Q: The target is a RidA family protein from Pseudomonadota, with this sequence: MKYSSLLARAMLSFCAVHLSYAQAASVDTPAPFKKENIYGVWSKNIFADASIVQGAYKTIYIAGMAAEDPITGKIAHLGDFSAQCKMSYDKIRKVLQAQGGDMGDIVNMTSYVTDARNIKTYLECQKESLGTAPLPPNTFVNVSQLAWPGMMVEVQVTAVIPLKNTDQ

The starting antibody Fv, numbered sequentially along each chain, is: VH: QVQLQQPGAELVQPGTSVRLSCKASGYNFSFYWMHWVKQRPGQGLEWIGEIYPRSGDTNYNEKFKTKATLTVDKSSSTAYMQLSSLTSEDSAVYYCTRPGDSTTGLAYWGQGTLVTVSA VL: DIQMTQSPASLSASVGETVTITCRASGNIGNRLAWYQQKQGKSPQLLVYNNGMLADGVPSRFSGSESGTQYSLKINSLQPEDFGSYYCQHHGLNTKTFGSGTKLELK

Co-folded model of the target and the binder:
Amino acid sequence: MKYSSLLARAMLSFCAVHLSYAQAASVDTPAPFKKENIYGVWSKNIFADASIVQGAYKTIYIAGMAAEDPITGKIAHLGDFSAQCKMSYDKIRKVLQAQGGDMGDIVNMTSYVTDARNIKTYLECQKESLGTAPLPPNTFVNVSQLAWPGMMVEVQVTAVIPLKNTDQ
Amino acid sequence: QVQLQQPGAELVQPGTSVRLSCKASGYNFSFYWMHWVKQRPGQGLEWIGEIYPRSGDTNYNEKFKTKATLTVDKSSSTAYMQLSSLTSEDSAVYYCTRPGDSTTGLAYWGQGTLVTVSA
Amino acid sequence: DIQMTQSPASLSASVGETVTITCRASGNIGNRLAWYQQKQGKSPQLLVYNNGMLADGVPSRFSGSESGTQYSLKINSLQPEDFGSYYCQHHGLNTKTFGSGTKLELK
């Protein structure tokens, strides 16, 4: 009985050590947070070729944003590409800020226009709207129409926000 | 114009700690990793670690993980490195440095802080 | 953990000569290799990134190349301003590792 009791205590200690190692292994270090943009040569002042993200973050998938009035849905700034473009980016900024993010958290962008002759004006709008944020990957395409008559530009982005955020 | 400002020198006693500063200007401090590099007199470069000011996330060279602590103050655009338990081995120039806009090579460097641990 | 073995440790050359400095990586690092120049009393300056891309303002007499895990910096037709120390660096996603350095001296 005394030897059985000693073996039972040794078995419990051994099991506790095993459980401790198992829990330690299951919570072992996740990959560190990393965000890195890769730039090509000719395009480095226009867009990144890729954004690489690892570690702990939340992802925000943002709808295509355009110049619809937030209440009525009617297109504001008819015929004014620059104003529609700035409004599209301002909507994106507001969504990001509501989630504790900012324009530097964007990791992918697709830009739709109905007239690619506006590319120079678009790039000016993009530069102003992103400010000093790193340029993300971007696809710029001309489409024959967007969802509503009078819509000239629509911008869709994906952002990631590190779970550890010193602004919060 | 990207600039990284560091104090020129720090004279410190063995066994104490020192906090080195790196004040950044001319770019968006929050969204670029800040790196720290050690160089002993007449010797090569050693990467200490990096910090992402947006989140405070750090990555360290394992050699320096208990020696160095990286922090930031986003309101002043300043990165900090604290070196603890100073010995003569810690006497070196310490650089803060930032990747280029492409994030691959370390394109922007401070002028370095010479830390002298007096016996 | 990637180690960078840089050679030679020192090199003497004359203006107008062509020199090559090498680094060997202990494993596959792809194009994540940079080269730096450091003149005495100055901060390092980026010369080459992504193995073969010249940093802005770097003269075309500098070039980077690779063969397997061996990386080379070639300096064609040395100029007086090229003397100083040179370092390779693996710029990995998570860690950075410098080579030991090469001191390029005027003969």
């Amino acid at each position: 009985m005394k030897y059985s009791s000693l073996l039972a205590r040794a078995m419990l200690s051994f099991c506790a050590v095993h459980l401790s190692y198992a829990q330690a292994a299951s919570v072992d270090t996740p990959a560190p947070f990393k965000k890195e943009n890769i730039y090509g040569v000719w395009s480095k002042n226009i867009f990144a070729d890729a954004s690489i993200v690892q570690g702990a973050y939340k992802t925000i998938y943002i709808a295509g944003m355009a110049a619809e009035d937030p209440i009525t849905g009617k297109i504001a700034h008819l015929g004014d590409f620059s104003a529609q473009c700035k409004m599209s980016y301002d909507k994106i900024r507001k969504v990001l800020q509501a989630q504790g993010g900012d324009m530097g958290d964007i990791v992918n962008m697709t830009s739709y226009v109905t007239d690619a002759r506006n590319i120079k004006t678009y790039l000016e709008c993009q530069k102003e709207s992103l400010g000093t944020a790193p340029l993300p990957p971007n696809t710029f395409v001309n489409v024959s129409q967007l969802a509503w008559p009078g819509m000239m530009v629509e911008v869709q982005v994906t952002a990631v926000i590190p779970l550890k955020n010193t602004d919060q | 114009q990207v600039q990284l400002q560091q104090p020129g020198a720090e004279l410190v006693q063995p066994g104490t700690s020192v906090r080195l500063s790196c004040k950044a200007s001319g770019y968006n401090f929050s969204f670029y990793w800040m790196h720290w590099v050690k160089q002993r007199p007449g010797q090569g470069l050693e990467w200490i670690g990096e910090i992402y000011p947006r989140s405070g996330d750090t990555n360290y060279n394992e050699k320096f993980k208990t020696k160095a602590t990286l922090t930031v103050d986003k309101s002043s655009s300043t990165a900090y490195m604290q070196l603890s338990s100073l010995t003569s081995e810690d006497s070196a120039v310490y650089y803060c440095t930032r990747p280029g806009d492409s994030t691959t090579g370390l394109a922007y460097w401070g002028q370095g802080t010479l830390v002298t641990v007096s016996a | 953990d990637i180690q960078m073995t840089q050679s030679p440790a020192s090199l003497s050359a004359s203006v107008g000569e062509t020199v090559t400095i090498t680094c060997r990586a202990s494993g596959n690092i792809g194009n994540r290799l940079a080269w730096y120049q450091q003149k005495q009393g100055k901060s390092p300056q980026l010369l080459v990134y992504n193995n073969g891309m010249l940093a802005d303002g770097v003269p075309s007499r500098f070039s980077g190349s690779e063969s397997g895990t061996q990386y080379s910096l070639k300096i064609n037709s040395l100029q007086p301003e090229d003397f100083g120390s040179y370092y390779c660096q693996h710029h990995g996603l998570n860690t950075k590792t410098f080579g030991s350095g090469t001191k390029l001296e005027l003969k």

A: All structures here are models, so every effect on binding is a prediction, not a measurement.

Q: What does heavy Ser55→Leu do in the first step?

A: Predicted affinity decreases. In CDR-H2, serine rests against target Pro162 and Lys164. Leucine keeps both contacts and adds a backbone hydrogen bond to Lys164, but heavy Trp33 shifts its contacts, and heavy Phe31 and Tyr32 lose target Pro134. The larger side chain may nudge the heavy chain out of position. The starting design remains the reference.

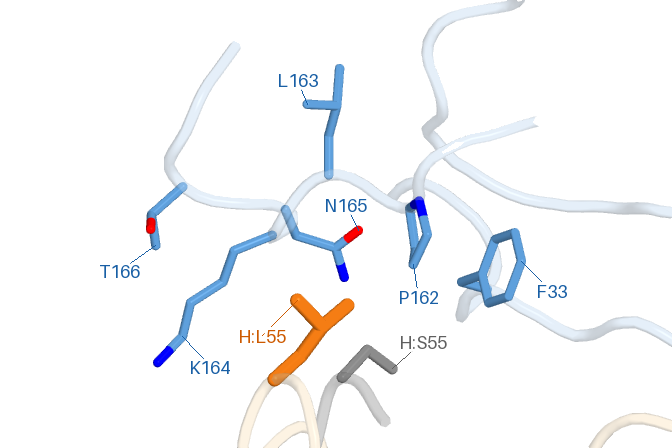
Heavy Ser55→Leu near target Pro162 and Lys164, with the old side chain gray, the new one orange and target residues blue. Throughout, dashed lines are the polar contacts of just the one model drawn; a bond that most other predictions lack is treated as absent in the text.

Q: What about heavy Pro53→Ala, in the same loop?

A: The modelled interaction gets much weaker. Proline only grazes target Thr166, and the variant has no reliable placement on the target. So slight a contact cannot explain the loss; proline's ring may instead hold CDR-H2 in shape.

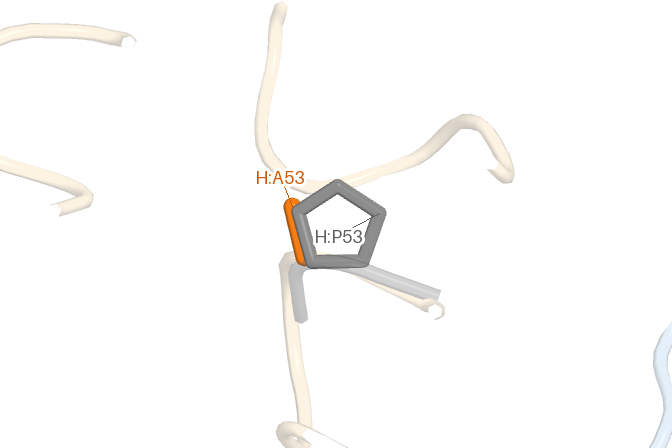
Heavy Pro53→Ala, with no target residue near enough to be drawn.

Q: And heavy Phe31→Asp, in CDR-H1?

A: It is far less likely to bind, by the model. Phenylalanine lies against target Asp102, Gly104, Asp105 and Pro134, while the variant finds no convincing binding position. Aspartate removes the ring and brings negative charge toward two acidic residues, which probably repel it.

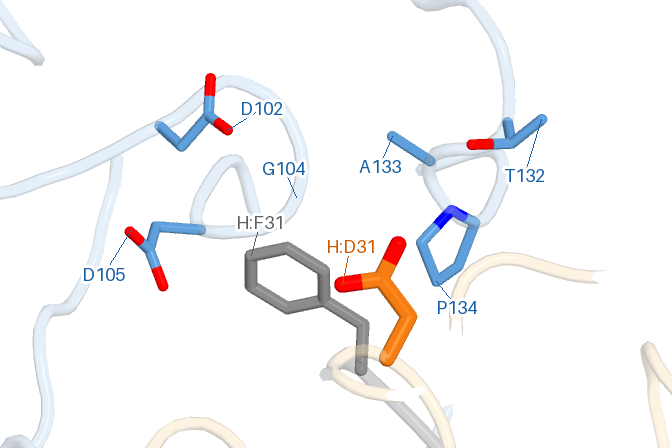
Heavy Phe31→Asp, overlaid on the reference pose, beside target Asp102, Gly104, Asp105 and Pro134.

Q: How does heavy Asp57→Leu/heavy Ser102→Thr fare?

A: The pair is predicted to bind much more weakly. In the reference, Asp57 of CDR-H2 contacts target Phe33, and Ser102 of CDR-H3 contacts target Tyr39. The variant's pose is too uncertain to give new contacts, and this step alone cannot separate the substitutions.

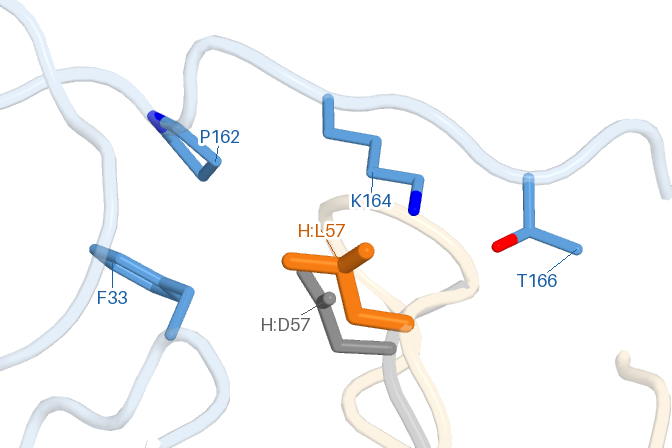
Heavy Asp57→Leu near target Phe33, Pro162 and Lys164.

Q: What follows from heavy Gly56→Asp/light Asn94→Ser?

A: Predicted affinity decreases sharply, and no dependable pose emerges. Heavy Gly56 only brushes target Lys164, but glycine allows turns that other residues resist. Light Asn94, in CDR-L3, hydrogen-bonds to target Gln54, which the shorter serine might not reach. Either change could be responsible.

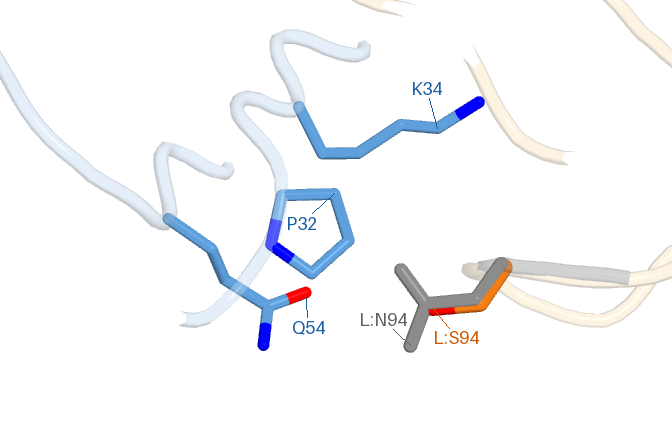
Light Asn94→Ser near target Pro32, Lys34 and Gln54.

Q: What happens with heavy Arg54→Gly/light Arg32→Gln?

A: By the model, binding becomes far less likely. Heavy Arg54 forms salt bridges with target Asp105 and Asp167 and hydrogen bonds with Gly100, Asn165 and Thr166. Light Arg32, in CDR-L1, pairs with target Glu36. The variant cannot be placed with confidence, plausibly because neither replacement offers these acidic residues a positive charge, though the individual costs are unknown.

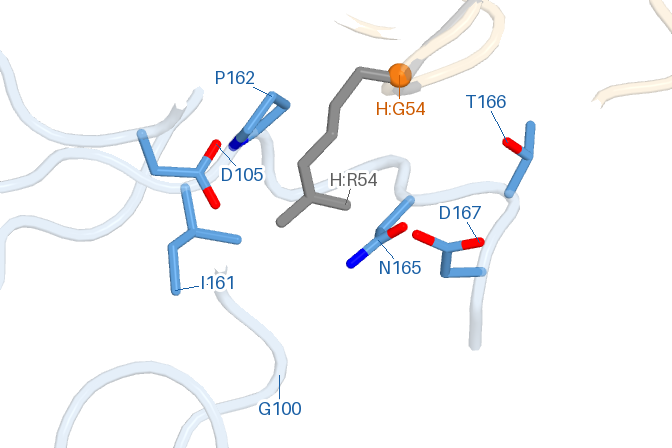
Heavy Arg54→Gly, overlaid on the reference pose, near target Gly100, Asp105, Asn165 and Asp167.

Q: In CDR-H3, what does heavy Thr103→Gln do?

A: It makes the modelled interaction much weaker. Threonine hydrogen-bonds to the backbone of target Asn37, whereas the longer glutamine leans on Glu36. Heavy Ser102 picks up a backbone bond to Asn37, but heavy Trp33 loses its bond to target Lys35, and light Leu93 no longer packs against target Lys34. A short polar side chain seems to fit this stretch better.

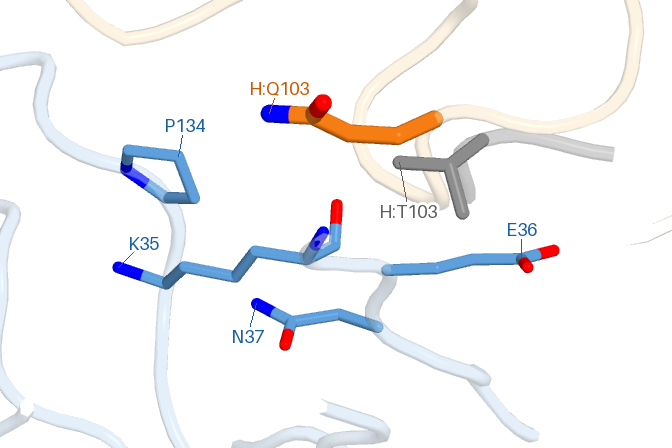
Heavy Thr103→Gln beside target Lys35, Glu36 and Asn37.

Q: And heavy Ser55→Asp/heavy Gly56→Pro?

A: This variant is predicted to bind far more weakly. The original residues sit by target Pro162 and Lys164, and their replacements yield no trustworthy pose. Aspartate might seem suited to a nearby lysine, but it is costly to bury, and proline restricts a backbone that glycine leaves free. Either could disrupt the loop.

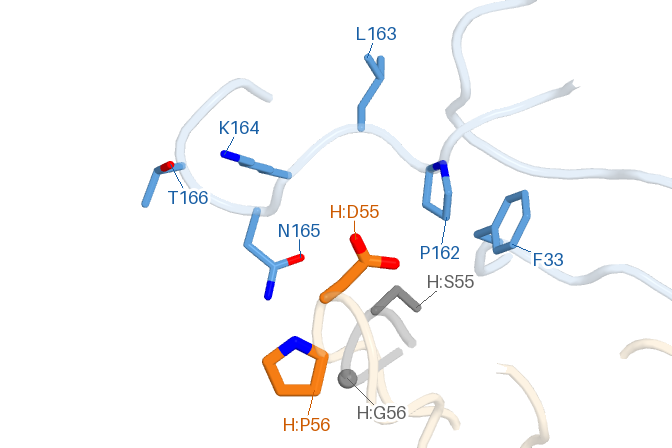
Heavy Ser55→Asp/heavy Gly56→Pro near target Pro162, Leu163 and Lys164.

Q: What does heavy Ser102→Thr do alone?

A: Predicted affinity increases, and this becomes the reference. Threonine keeps serine's contact with target Tyr39 and also reaches Lys44, presumably helped by its extra methyl group. The gain comes even though heavy Arg54 and framework Lys74 lose salt bridges to target Asp167, and Lys74 its bond to Thr166. This also points to heavy Asp57→Leu as the likely problem in the earlier pair.

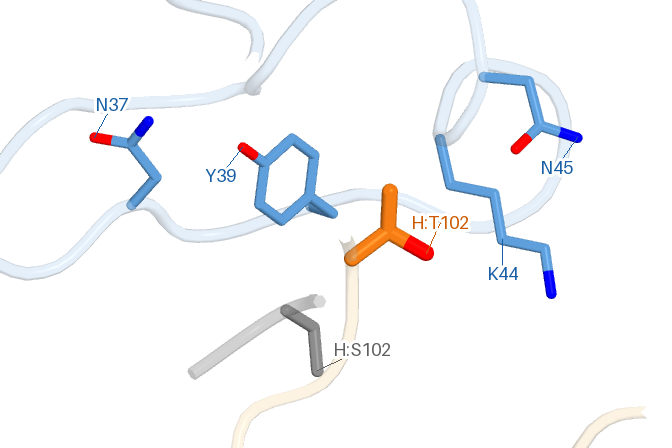
Heavy Ser102→Thr beside target Tyr39 and Lys44.

Q: On that background, how does heavy Phe31→His/heavy Ala107→Gly fare?

A: The modelled interaction gets stronger, so both substitutions join Thr102 in the reference. Histidine keeps phenylalanine's packing against target Asp102, Gly104, Asp105 and Pro134, and adds hydrogen bonds to Asp102 and the Gly104 backbone. Nearby, heavy Asn28 gains one bond to target Thr132 as two involving backbone atoms disappear.

A ring that can donate hydrogen bonds suits this acidic patch, making histidine the likelier contributor. Still, neither substitution appears alone, and heavy 107, with no steady target contact before or after, could act through the shape of CDR-H3.

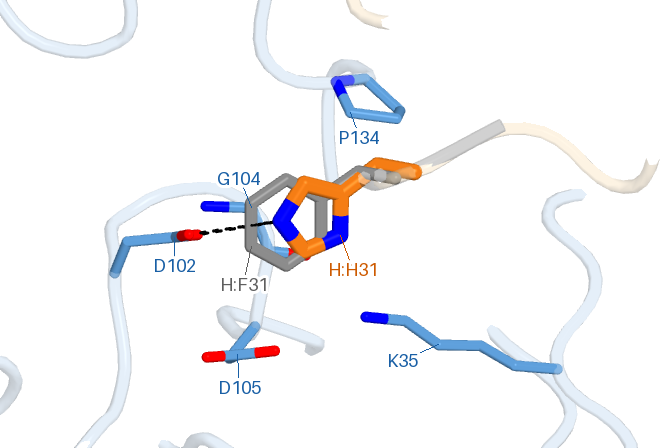
Heavy Phe31→His beside target Asp102, Gly104, Asp105 and Pro134.

Q: What about heavy Tyr32→Ile/heavy Tyr52→Ala?

A: The design is much less likely to bind, by the model. Tyr32 rests on target Pro134, and Tyr52 on target Phe33 and Pro162. Without them, the prediction settles on no clear pose. Aromatic faces pack well against proline and phenylalanine, and the smaller replacements probably cover less, though the loss cannot be assigned to one site.

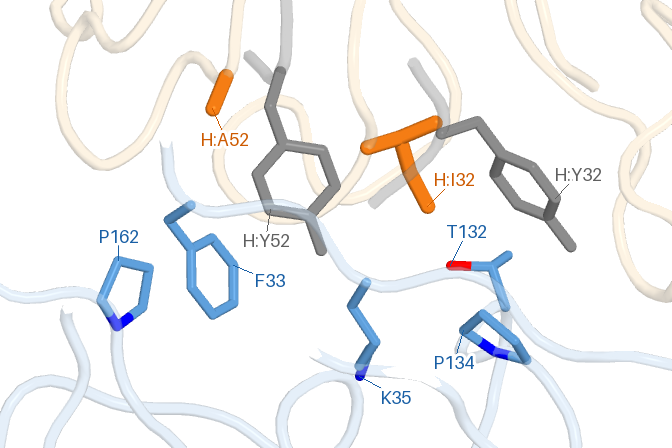
Heavy Tyr32→Ile/heavy Tyr52→Ala near target Phe33, Pro134 and Pro162.

Q: And heavy Tyr52→Ile/light Leu93→Phe?

A: Predicted affinity decreases steeply. Heavy Ile52 makes no lasting target contact, giving up Phe33 and Pro162. In CDR-L3, light Phe93 keeps leucine's packing against target Lys34, Ile52 and Gln54 and adds Glu36, but loses the backbone hydrogen bond to Lys34. Heavy Asn59 also leaves Lys34. Both sites lose something, so both may contribute.

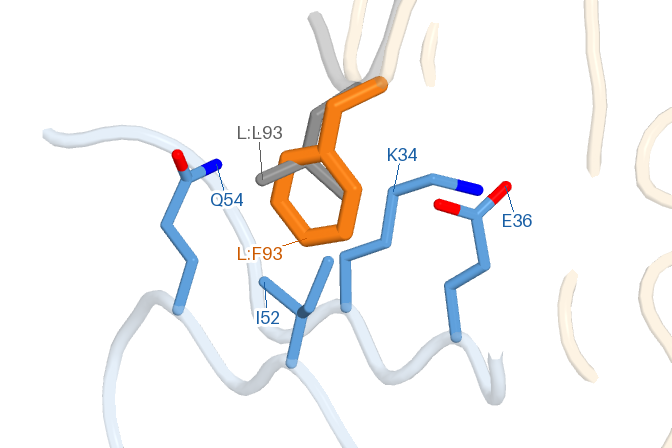
Light Leu93→Phe among target Lys34, Glu36, Ile52 and Gln54.

Q: What does light Leu93→Tyr do by itself?

A: It is predicted to bind much more weakly. Tyrosine retains the backbone bond to target Lys34 and the contact with Ile52, but trades packing on Lys34 and Gln54 for Glu36 and Ile38. Heavy Asn59 again loses Lys34. Both aromatic variants suggest that compact, branched leucine fits this spot better than a ring.

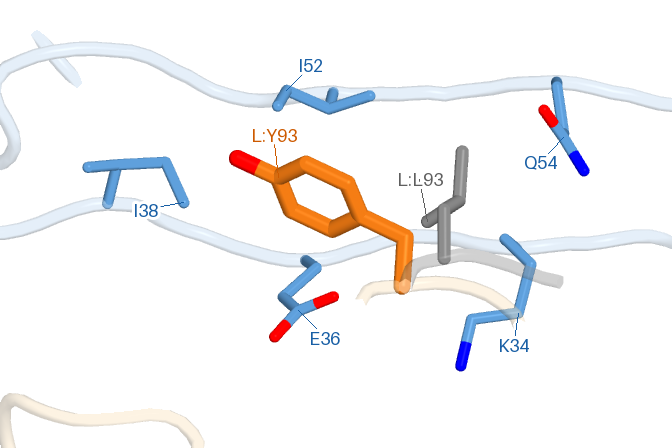
Light Leu93→Tyr among target Lys34, Glu36, Ile38, Ile52 and Gln54.

Q: How does heavy Ser55→Trp turn out?

A: The modelled interaction gets far weaker. Serine sits against target Pro162, while the tryptophan variant has no credible pose. Every larger residue tried here accompanies a loss, which suggests limited room.

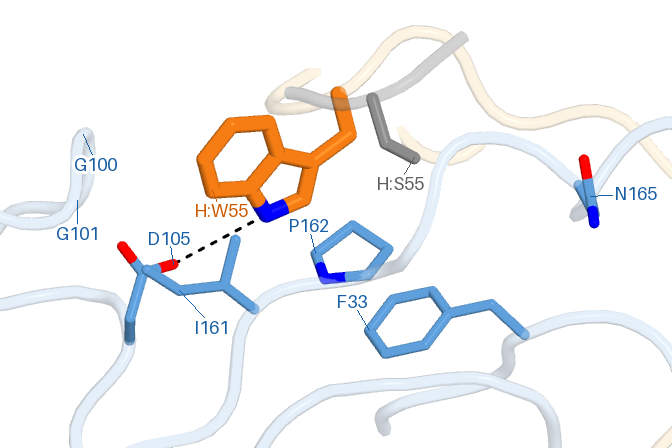
Heavy Ser55→Trp near target Phe33, Ile161 and Pro162.

Q: What comes of heavy Trp33→Gln/heavy Asp101→Met?

A: There is a large decrease in predicted affinity. In CDR-H1, tryptophan packs against target Phe33 and Lys34 and hydrogen-bonds to the Lys35 backbone; glutamine merely skims the first two. Heavy 101, in CDR-H3, hardly contacts target Tyr39 as either residue. Heavy Asn59 loses target Lys34, and light Met53 loses target Val41. Removing the broad indole ring is the more evident explanation, but methionine could also alter its loop.

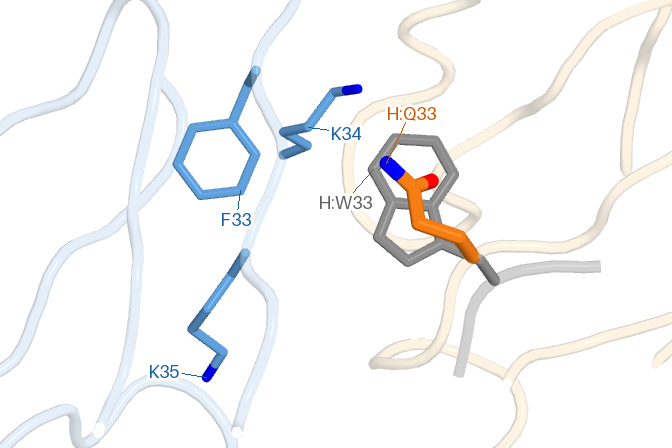
Heavy Trp33→Gln beside target Phe33, Lys34 and Lys35.

Q: And heavy Asp57→Tyr/heavy Thr102→Ser?

A: The model makes this variant far less likely to bind. Aspartate contacts target Phe33 and Lys164; tyrosine keeps Phe33 but exchanges Lys164 for Pro32 and Asn165, perhaps forfeiting a favorable charge attraction. Serine still touches target Tyr39 and Lys44, so contacts say little there, but it reverses an earlier predicted gain. Both changes may matter.

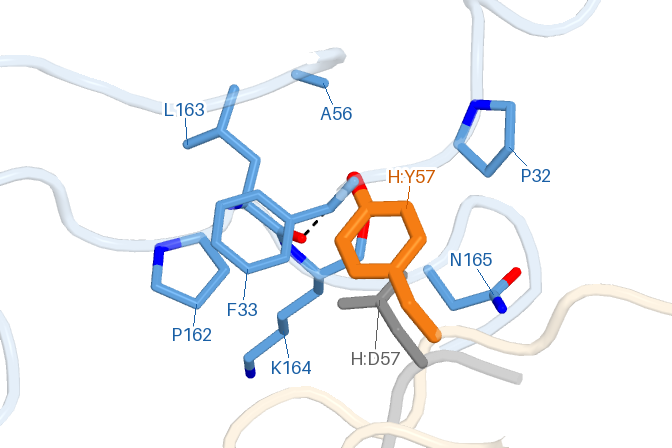
Heavy Asp57→Tyr near target Pro32, Phe33, Lys164 and Asn165.

Q: Which design is best overall?

A: The one carrying heavy Phe31→His/heavy Ser102→Thr/heavy Ala107→Gly. It is predicted to bind much more tightly than the start, with a confidently modelled interface.

Its sequence is: VH: QVQLQQPGAELVQPGTSVRLSCKASGYNFSHYWMHWVKQRPGQGLEWIGEIYPRSGDTNYNEKFKTKATLTVDKSSSTAYMQLSSLTSEDSAVYYCTRPGDTTTGLGYWGQGTLVTVSA VL: DIQMTQSPASLSASVGETVTITCRASGNIGNRLAWYQQKQGKSPQLLVYNNGMLADGVPSRFSGSESGTQYSLKINSLQPEDFGSYYCQHHGLNTKTFGSGTKLELK

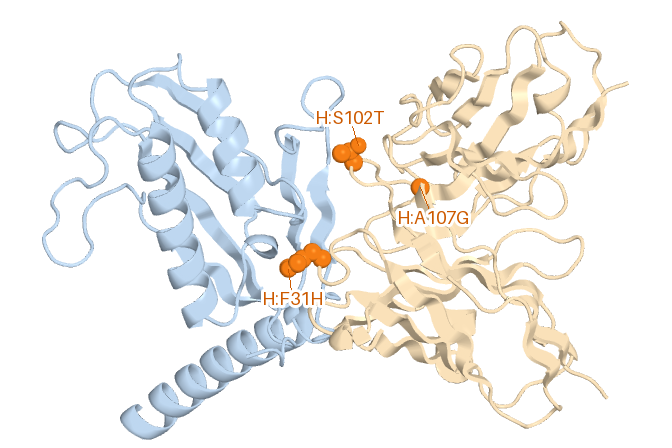
The whole final complex, with the target pale blue, the binder pale orange and side chains that differ from the start as orange spheres.

Q: What does this target want from a binder?

A: The predictions favor aromatic residues at heavy 32, 33 and 52, covering target Pro134, Phe33, Lys34 and Pro162, and a hydrogen-bonding ring at heavy 31 against the acidic patch at target Asp102 and Asp105. The best model also pairs opposite charges: heavy Arg54 with target Asp105, light Arg32 with target Glu36, heavy Glu50 with target Lys34, and light Asp56 with target Lys44. The last two pairs are untested.

Elsewhere, they favor compact side chains: threonine at heavy 102 and 103, serine at heavy 55 and leucine at light 93. Heavy Pro53 appears worth keeping, as do heavy Gly56, heavy Asp57 and light Asn94, though those three change only in pairs. The predictions argue against negative charge at heavy 31, extra bulk at heavy 55, heavy 103 or light 93, and stripping away the aromatic rings or arginines that face the target.